The starting design was a 68-residue helical minibinder that lay with its first and fourth helices against the target, an HTH marR-type domain-containing protein. Every structure and outcome we will see was predicted by computer, and none was checked by experiment.

Here is the target sequence: MVAIHHLLYQLHLTDQAITQLFEKKLEISLTRYEILTLLLDNAPCSQVAVQEVLKIDPAALTRHFKLLEERGYVQRSRNPKNQREVLVDVTDHAKGQLLHDPPSYHVDVKKQMEKVLSNDEKRTLSTLLEKLVSGLDQITVEKH

And here is the starting binder: SEPSRIVRRLARRLRREFEESGFSEEFEEMAKRAGVTEEELSEGDVSDKVLDFLKALMKFMFIPIVLQ

This is the structural model for those sequences.
């Protein structure tokens, strides 16, 4: 018999595995996606505002901006009206790249992920996860 | 404020992207689970729950883009 606390631990392990996969390969790419998506409608804007909205560690943000500048995706400058403020702008090159990002290495990752479970296993797991979420949502928590 | 304007514009873009990709129901369910209202998004609320919601939306859309 599989106890519910063991299943919850397995869900925790699954979340950690997904997080580690994305944080090692996709977090740098996810964080750059977040930065560029924010900048599309807001550049030029202050680097501090980007940090505040995205809740990114300042040292990590500096590394991401340095890489983005090296690739010609962003430019940073000091605000001439407030020299303490760093402004970030997105380039036309970066806007083009968001529409044409090459998919080849991403296809390889997807292909590998699709092999972890069969189609039937994915369908069964999806049904069970929906049941679990629905059941947990129905639990009443008394606060008195 | 500048963060509030960024939140409003980012929320508008992400809602449009979800709708155009066929994820309108998922947007509304994610907002409901986060306790984020349309008013908070349209006013550019910079609370942790709104910011975390926006990051969750971007993570959701990023996975399909990366894996295409």
């Amino acid at each position: 018999m599989v106890a519910i606390h063991h299943l919850l631990y397995q869900l925790h392990l699954t979340d950690q595995a997904i997080t580690q996969l994305f944080e090692k390969k996709l977090e740098i790419s996810l964080t750059r996606y977040e930065i560029l998506t924010l900048l599309l409608d807001n550049a030029p804007c202050s680097q501090v505002a980007v940090q505040e909205v995205l809740k990114i560690d300042p040292a990590a943000l500096t590394r991401h901006f340095k890489l983005l500048e090296e690739r010609g995706y962003v430019q940073r400058s000091r605000n001439p009206k407030n020299q303490r403020e760093v402004l970030v702008d997105v380039t036309d090159h970066a806007k083009g790249q968001l529409l044409h990002d090459p998919p080849s290495y991403h296809v390889d990752v997807k292909k590998q992920m699709e092999k972890v479970l069969s189609n039937d296993e994915k369908r069964t797991l999806s049904t069970l996860l929906e049941k679990l979420v629905s059941g947990l949502d129905q639990i009443t928590v008394e606060k008195h | 404020s500048e963060p509030s304007r960024i939140v409003r514009r980012l929320a508008r873009r992400l809602r449009r992207e979800f709708e155009e990709s066929g994820f309108s129901e998922e947007f509304e369910e994610m907002a409901k689970r986060a306790g984020v209202t349309e008013e908070e998004l349209s006013e550019g609320d910079v609370s942790d729950k709104v910011l975390d919601f926006l990051k969750a939306l971007m993570k959701f859309m990023f996975i399909p883009i990366v894996l295409q």

On binder helix 1, E2 hydrogen-bonded to target S46, I6 nestled against target L38, A49 and V53, and R9 and R13 held target D41. On helix 4, D48 and D52 formed salt bridges with target K55, while the binder's own K55 paired with target E34. Farther along, binder F62 rested among target L26, L30 and Y33. This design was our first baseline.

## Variant 1: I65→R/V66→A

The I65→R/V66→A change was predicted to help binding. Near the end of helix 4, I65 had touched target Y33. Arginine, a long chain with a polar tip, kept that contact, reached target L26 and hydrogen-bonded to the backbone of target L98. The smaller A66 gave up target H106 but retained L26 and gained F22. Both edits entered the baseline, with their separate contributions unknown.

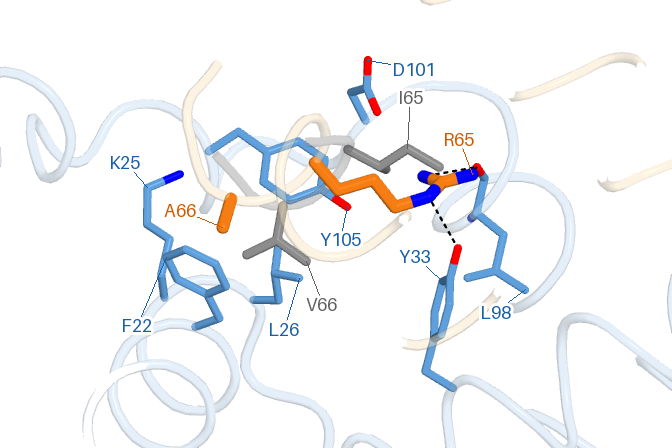
I65→R/V66→A near target F22, L26, Y33 and L98, with old side chains gray, new ones orange and target residues blue. Only one of the repeated predictions is pictured each time, with dashes for its possible hydrogen bonds; a bond that most other predictions lack is treated as absent in the text.

## Variant 2: R16→F/L51→Y

R16→F/L51→Y fell far below the baseline in predicted binding. On helix 4, tyrosine traded leucine's contact with target V53 for packing and a backbone hydrogen bond at target L54. On helix 1, R16 had only grazed target D41, and phenylalanine found no steady partner. Binder R9 also lost its packing on target D41, and binder R65 on target L26, so the cost may have been partly indirect.

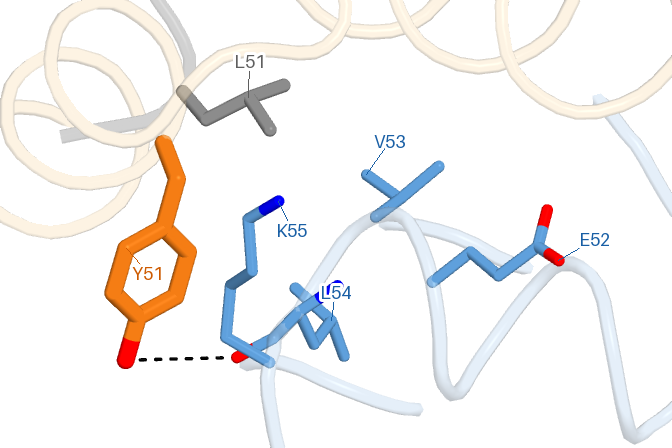
L51→Y beside target E52, V53, L54 and K55.

## Variant 3: R13→I/A66→I

Our model estimated that R13→I/A66→I greatly diminished binding. It could not place the binder reliably, leaving only the old contacts as clues. Isoleucine could not replace the salt bridge from R13 to target D41, and at binder position 66 its branched side chain may have crowded target F22 and L26.

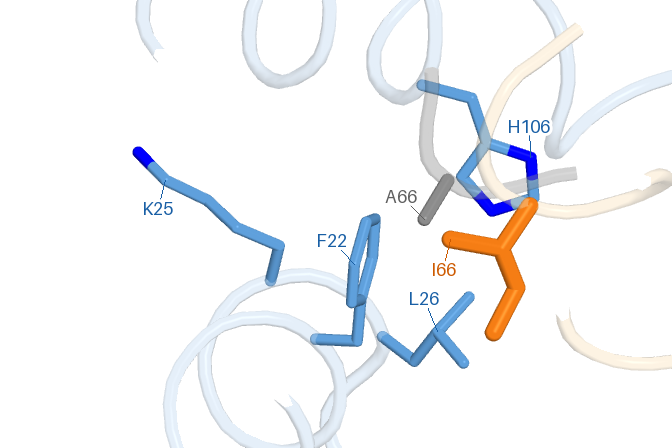
A66→I with target F22, K25, L26 and H106.

## Variant 4: I6→N/D52→H

The I6→N/D52→H change hurt predicted binding severely, and no dependable pose emerged. Binder I6 had filled a largely nonpolar patch formed by target L38, N42, C45, A49 and V53, probably a poor home for asparagine. Histidine also removed the negative charge that D52 had offered target K55.

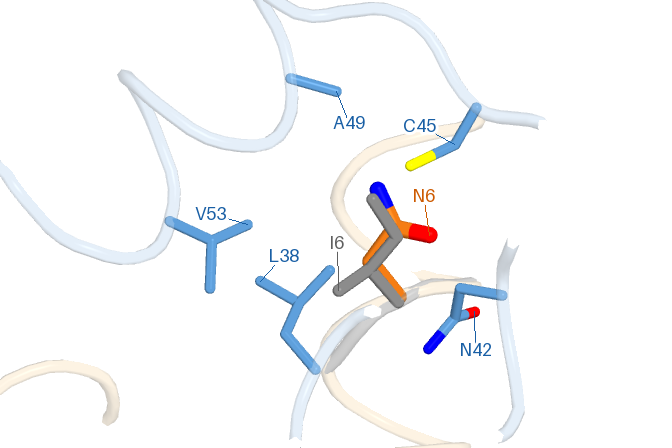
I6→N laid onto the earlier pose, among target L38, N42, C45, A49 and V53.

## Variant 5: R5→E/R65→P

In the calculations, R5→E/R65→P underperformed the baseline. Binder position 5 only brushed target N42 with either charge. Proline at 65 lost all of arginine's contacts, and neighboring A66 came off target F22 and L26. Lacking a backbone NH, proline may have distorted the end of helix 4. New contacts, including binder P64 against target F22, did not make up the difference.

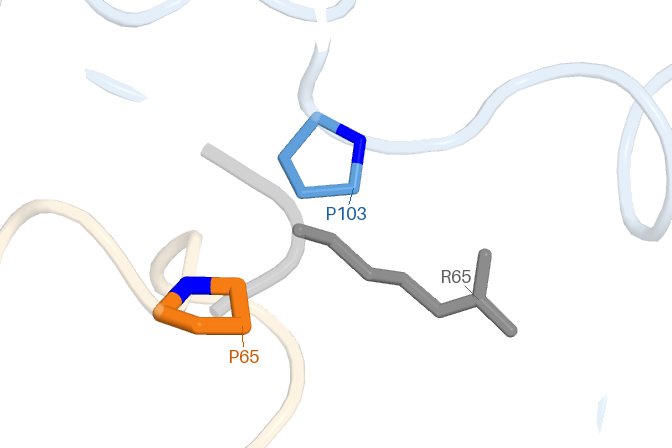
R65→P near target P103, with the old binder laid onto the new pose.

## Variant 6: P3→Y/Q68→H

We obtained a lower binding estimate for P3→Y/Q68→H. Both positions had been marginal, and both gained contacts: Y3 packed against target A49 and hydrogen-bonded to target E52, while the terminal H68 engaged target D101, P102 and K110. However, binder E2 lost packing on target C45 and S46, and binder I6 left target A49. Those losses may have outweighed the gains.

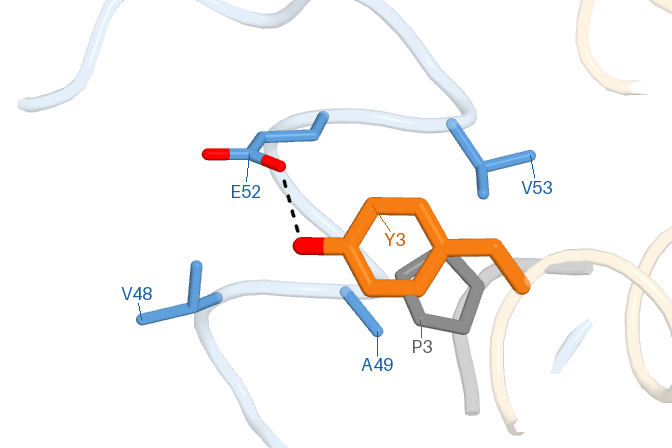
P3→Y beside target V48, A49, E52 and V53.

## Variant 7: K55→G/A66→T

The K55→G/A66→T change was computed to weaken binding. Glycine removed the binder's salt bridge to target E34 and its hydrogen bond to the backbone of target L54, and may have loosened helix 4. T66 made a backbone hydrogen bond to target K110 but lost alanine's packing on target F22 and L26. Binder R65 also slipped off target L26 and Y33.

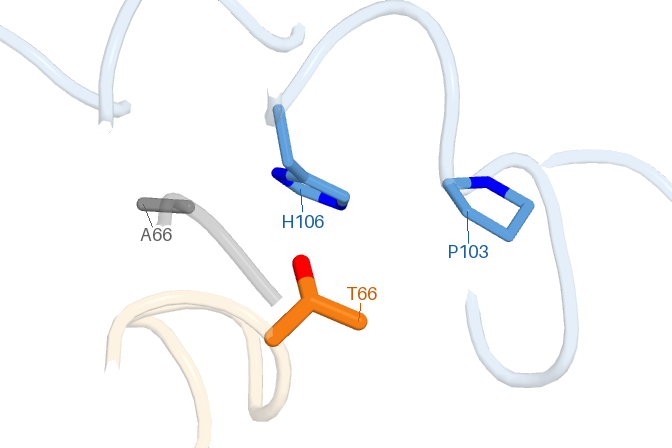
A66→T near target P103 and H106, with the old binder laid onto the new pose.

## Variant 8: F62→I/A66→Q

F62→I/A66→Q trailed the baseline in modelled binding. The ring of binder F62 had spanned target F22, E23, L26, L30 and Y33, and the smaller isoleucine no longer reached E23 or L30. Glutamine at 66 merely skimmed target K25 and K110. Both edits thinned the packing of helix 4, a plausible reason for the decline.

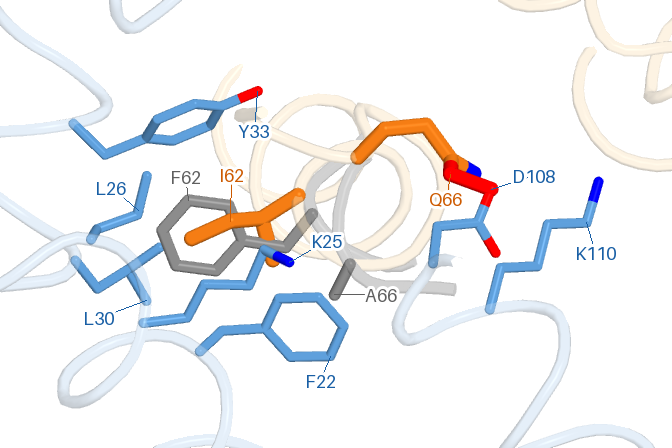
F62→I/A66→Q with target F22, K25, L26, L30, Y33 and K110.

## Variant 9: I6→N/L10→M

Our model estimated that I6→N/L10→M sharply reduced binding, and it found no trustworthy placement. On helix 1, L10 had rested against target T37. Asparagine at binder position 6 had again accompanied a large drop, suggesting that this site needed a nonpolar side chain, although that edit was never tried alone.

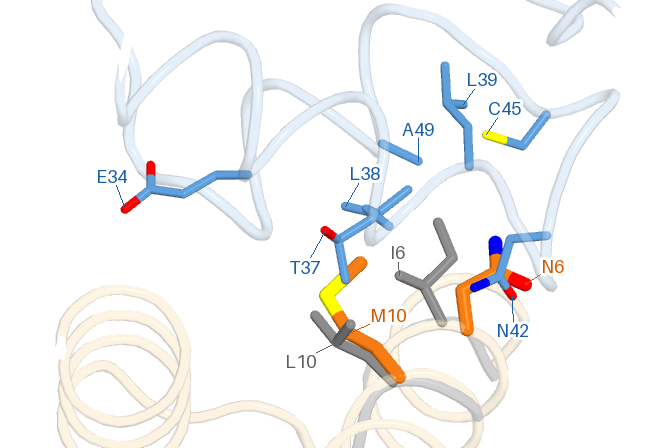
I6→N/L10→M laid onto the earlier pose, near target T37, L38, N42, C45 and A49.

## Variant 10: K59→R/R65→L

The K59→R/R65→L change was predicted to hurt binding. On helix 4, R59 still touched target L30 but lost lysine's salt bridge to target D15, despite carrying the same charge. L65 kept only target Y33, losing target L26 and the hydrogen bond to the L98 backbone, which a leucine side chain cannot make.

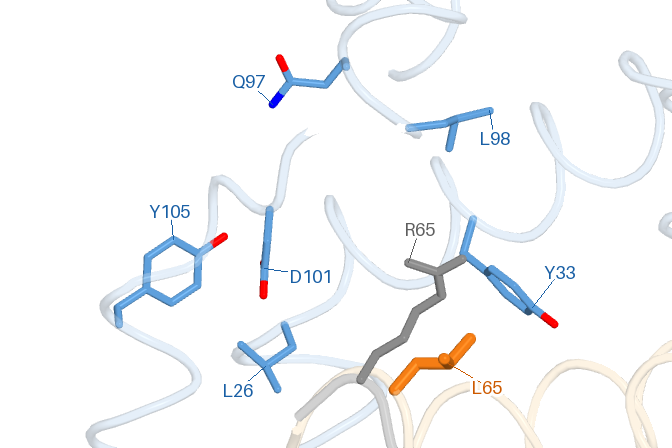
R65→L with target L26, Y33, Q97 and L98.

## Variant 11: E2→Q/R9→V

E2→Q/R9→V ranked far behind the baseline in predicted binding, with no reliable pose to inspect. Binder E2 had hydrogen-bonded to target S46 while lying near the like charge of target E85, but any relief from neutralizing it did not rescue the pair. Valine was presumably too short and nonpolar to reproduce R9's hold on target D41 and N42.

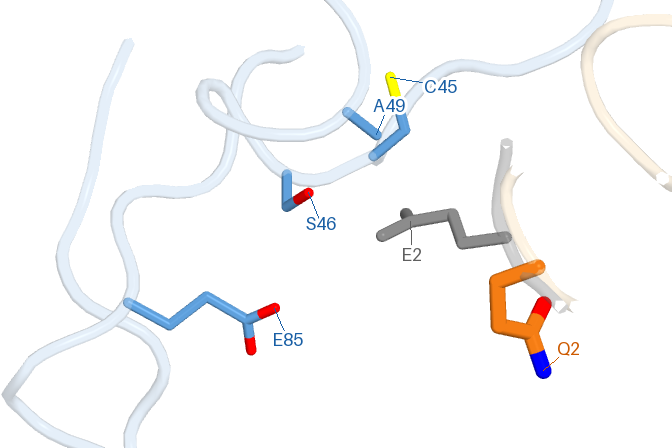
E2→Q laid onto the earlier pose, beside target C45, S46, A49 and E85.

## Variant 12: E2→W/M61→V

Estimated binding dropped steeply with E2→W/M61→V, and the binder's position became uncertain. Bulky tryptophan probably could not mimic glutamate's hydrogen bonds to target S46. Binder M61 had scarcely met target Y33, but valine is less suited to helices and may have unsettled helix 4.

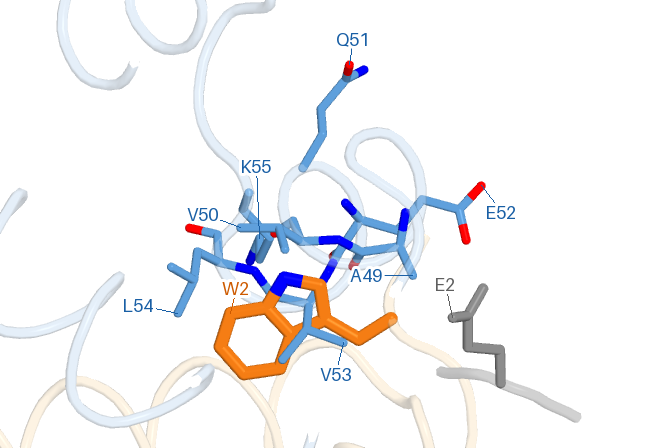
E2→W laid onto the earlier pose, with target residues A49 through K55.

## Variant 13: P3→I/D48→P

The P3→I/D48→P change weakened modelled binding. I3 gained packing on target A49 and E52, but as with tyrosine there, binder E2 lost packing on target C45 and S46, and binder I6 left target A49. Meanwhile, proline in helix 4 removed the salt bridge from D48 to target K55.

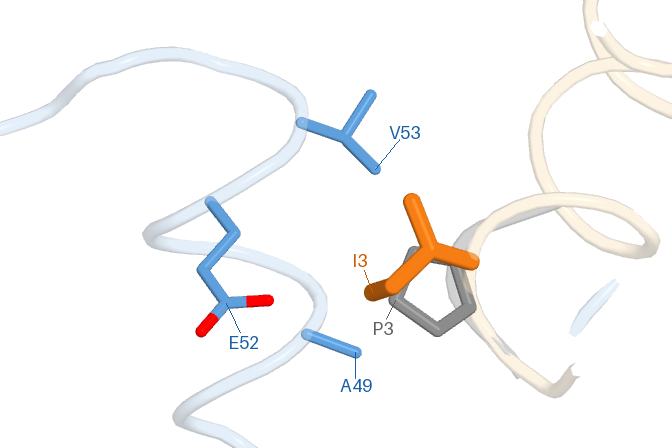
P3→I beside target A49, E52 and V53.

## Variant 14: P3→R/F62→V

P3→R/F62→V was predicted to underperform the baseline. R3 formed a salt bridge with target E52, yet binder I6 again lost target A49, and binder V7 lost target V53. Valine at 62 retained only target F22 and L30, apparently too small to cover the ring's patch. The salt bridge between binder K59 and target D15 also disappeared.

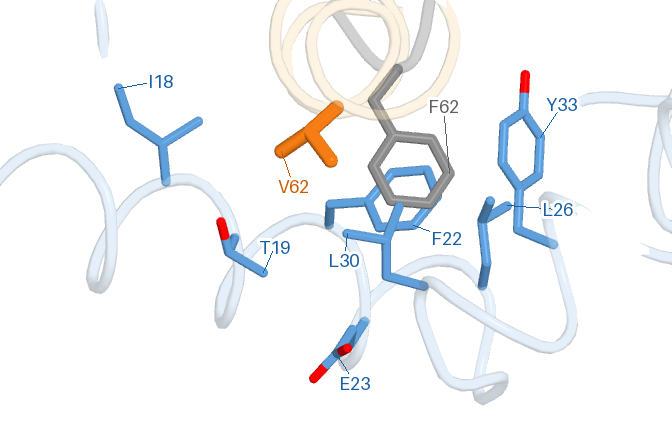
F62→V among target F22, E23, L26, L30 and Y33.

## Variant 15: R16→E/L67→F

Our model estimated that R16→E/L67→F diminished binding. F67 kept leucine's contacts with target F22 and K110 and added M113, while E16 found no stable partner. As in the variant carrying F16, binder R9 lost packing on target D41, and binder R65 on target L26. R16 may therefore have mattered indirectly, though its own faint contact did not explain the result.

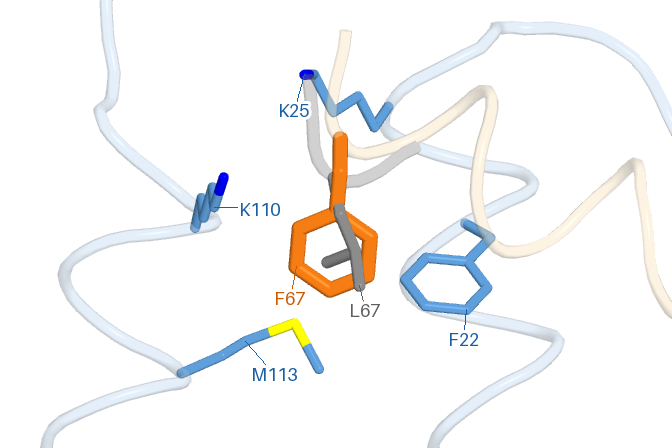
L67→F with target F22, K25, K110 and M113.

## Variant 16: I63→F/P64→H

The I63→F/P64→H change helped predicted binding. Binder I63 had hardly reached target F22, whereas the larger ring packed against both I18 and F22. Position 64 had no steady target contact before or after, though removing proline may have eased helix 4. Binder R65 exchanged target Y33 for P102 and a hydrogen bond to the H100 backbone. Binder F62 regained target S29, while binder K55 lost packing on target L54. Both edits were carried forward, and neither could be credited alone.

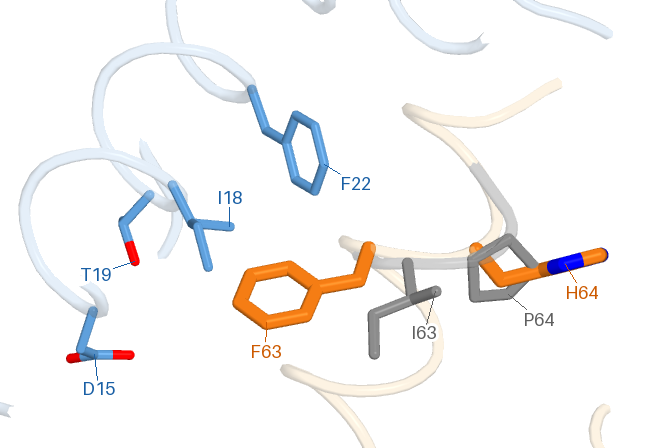
I63→F/P64→H near target D15, I18, T19 and F22.

## The final design

The best design overall carried I63→F/P64→H/I65→R/V66→A. It was predicted to bind far better than the start, with a confidently modelled interface.

Here is its sequence: SEPSRIVRRLARRLRREFEESGFSEEFEEMAKRAGVTEEELSEGDVSDKVLDFLKALMKFMFFHRALQ

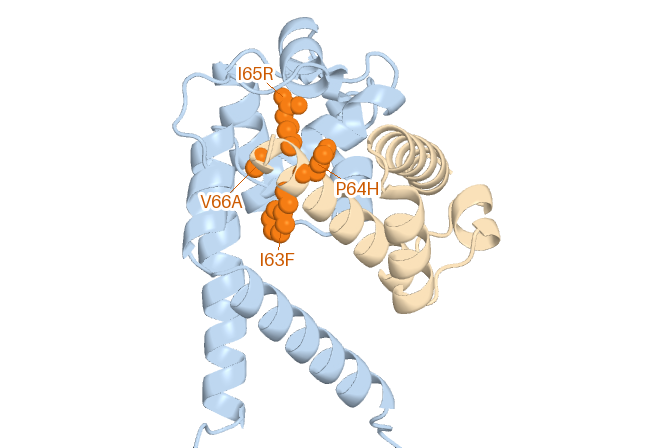
The whole final complex, with the target pale blue, the binder pale orange and side chains that differ from the start as orange spheres.

So what did this target want? Because the edits came in pairs, the preference at any one position is an inference. On binder helix 1, the predictions favored nonpolar I6 against target L38, A49 and V53, a hydrogen-bonding glutamate at 2 for target S46, and arginines at 9, 13 and perhaps 16 near target D41.

On helix 4, they favored acids at 48 and 52 facing target K55, leucine at 51 against target V53, and lysines at 55 and 59 for target E34 and D15. Toward its end, they favored aromatic rings at 62 and 63 over the nonpolar surface around target F22, arginine at 65 to reach the target backbone near L98, and a small alanine at 66.

The predictions argued against a polar residue at binder position 6, smaller side chains at 62, larger ones at 66, and new prolines or glycines in helix 4. They also disfavored bulk at position 3, where each new contact came with a loss in the packing of helix 1.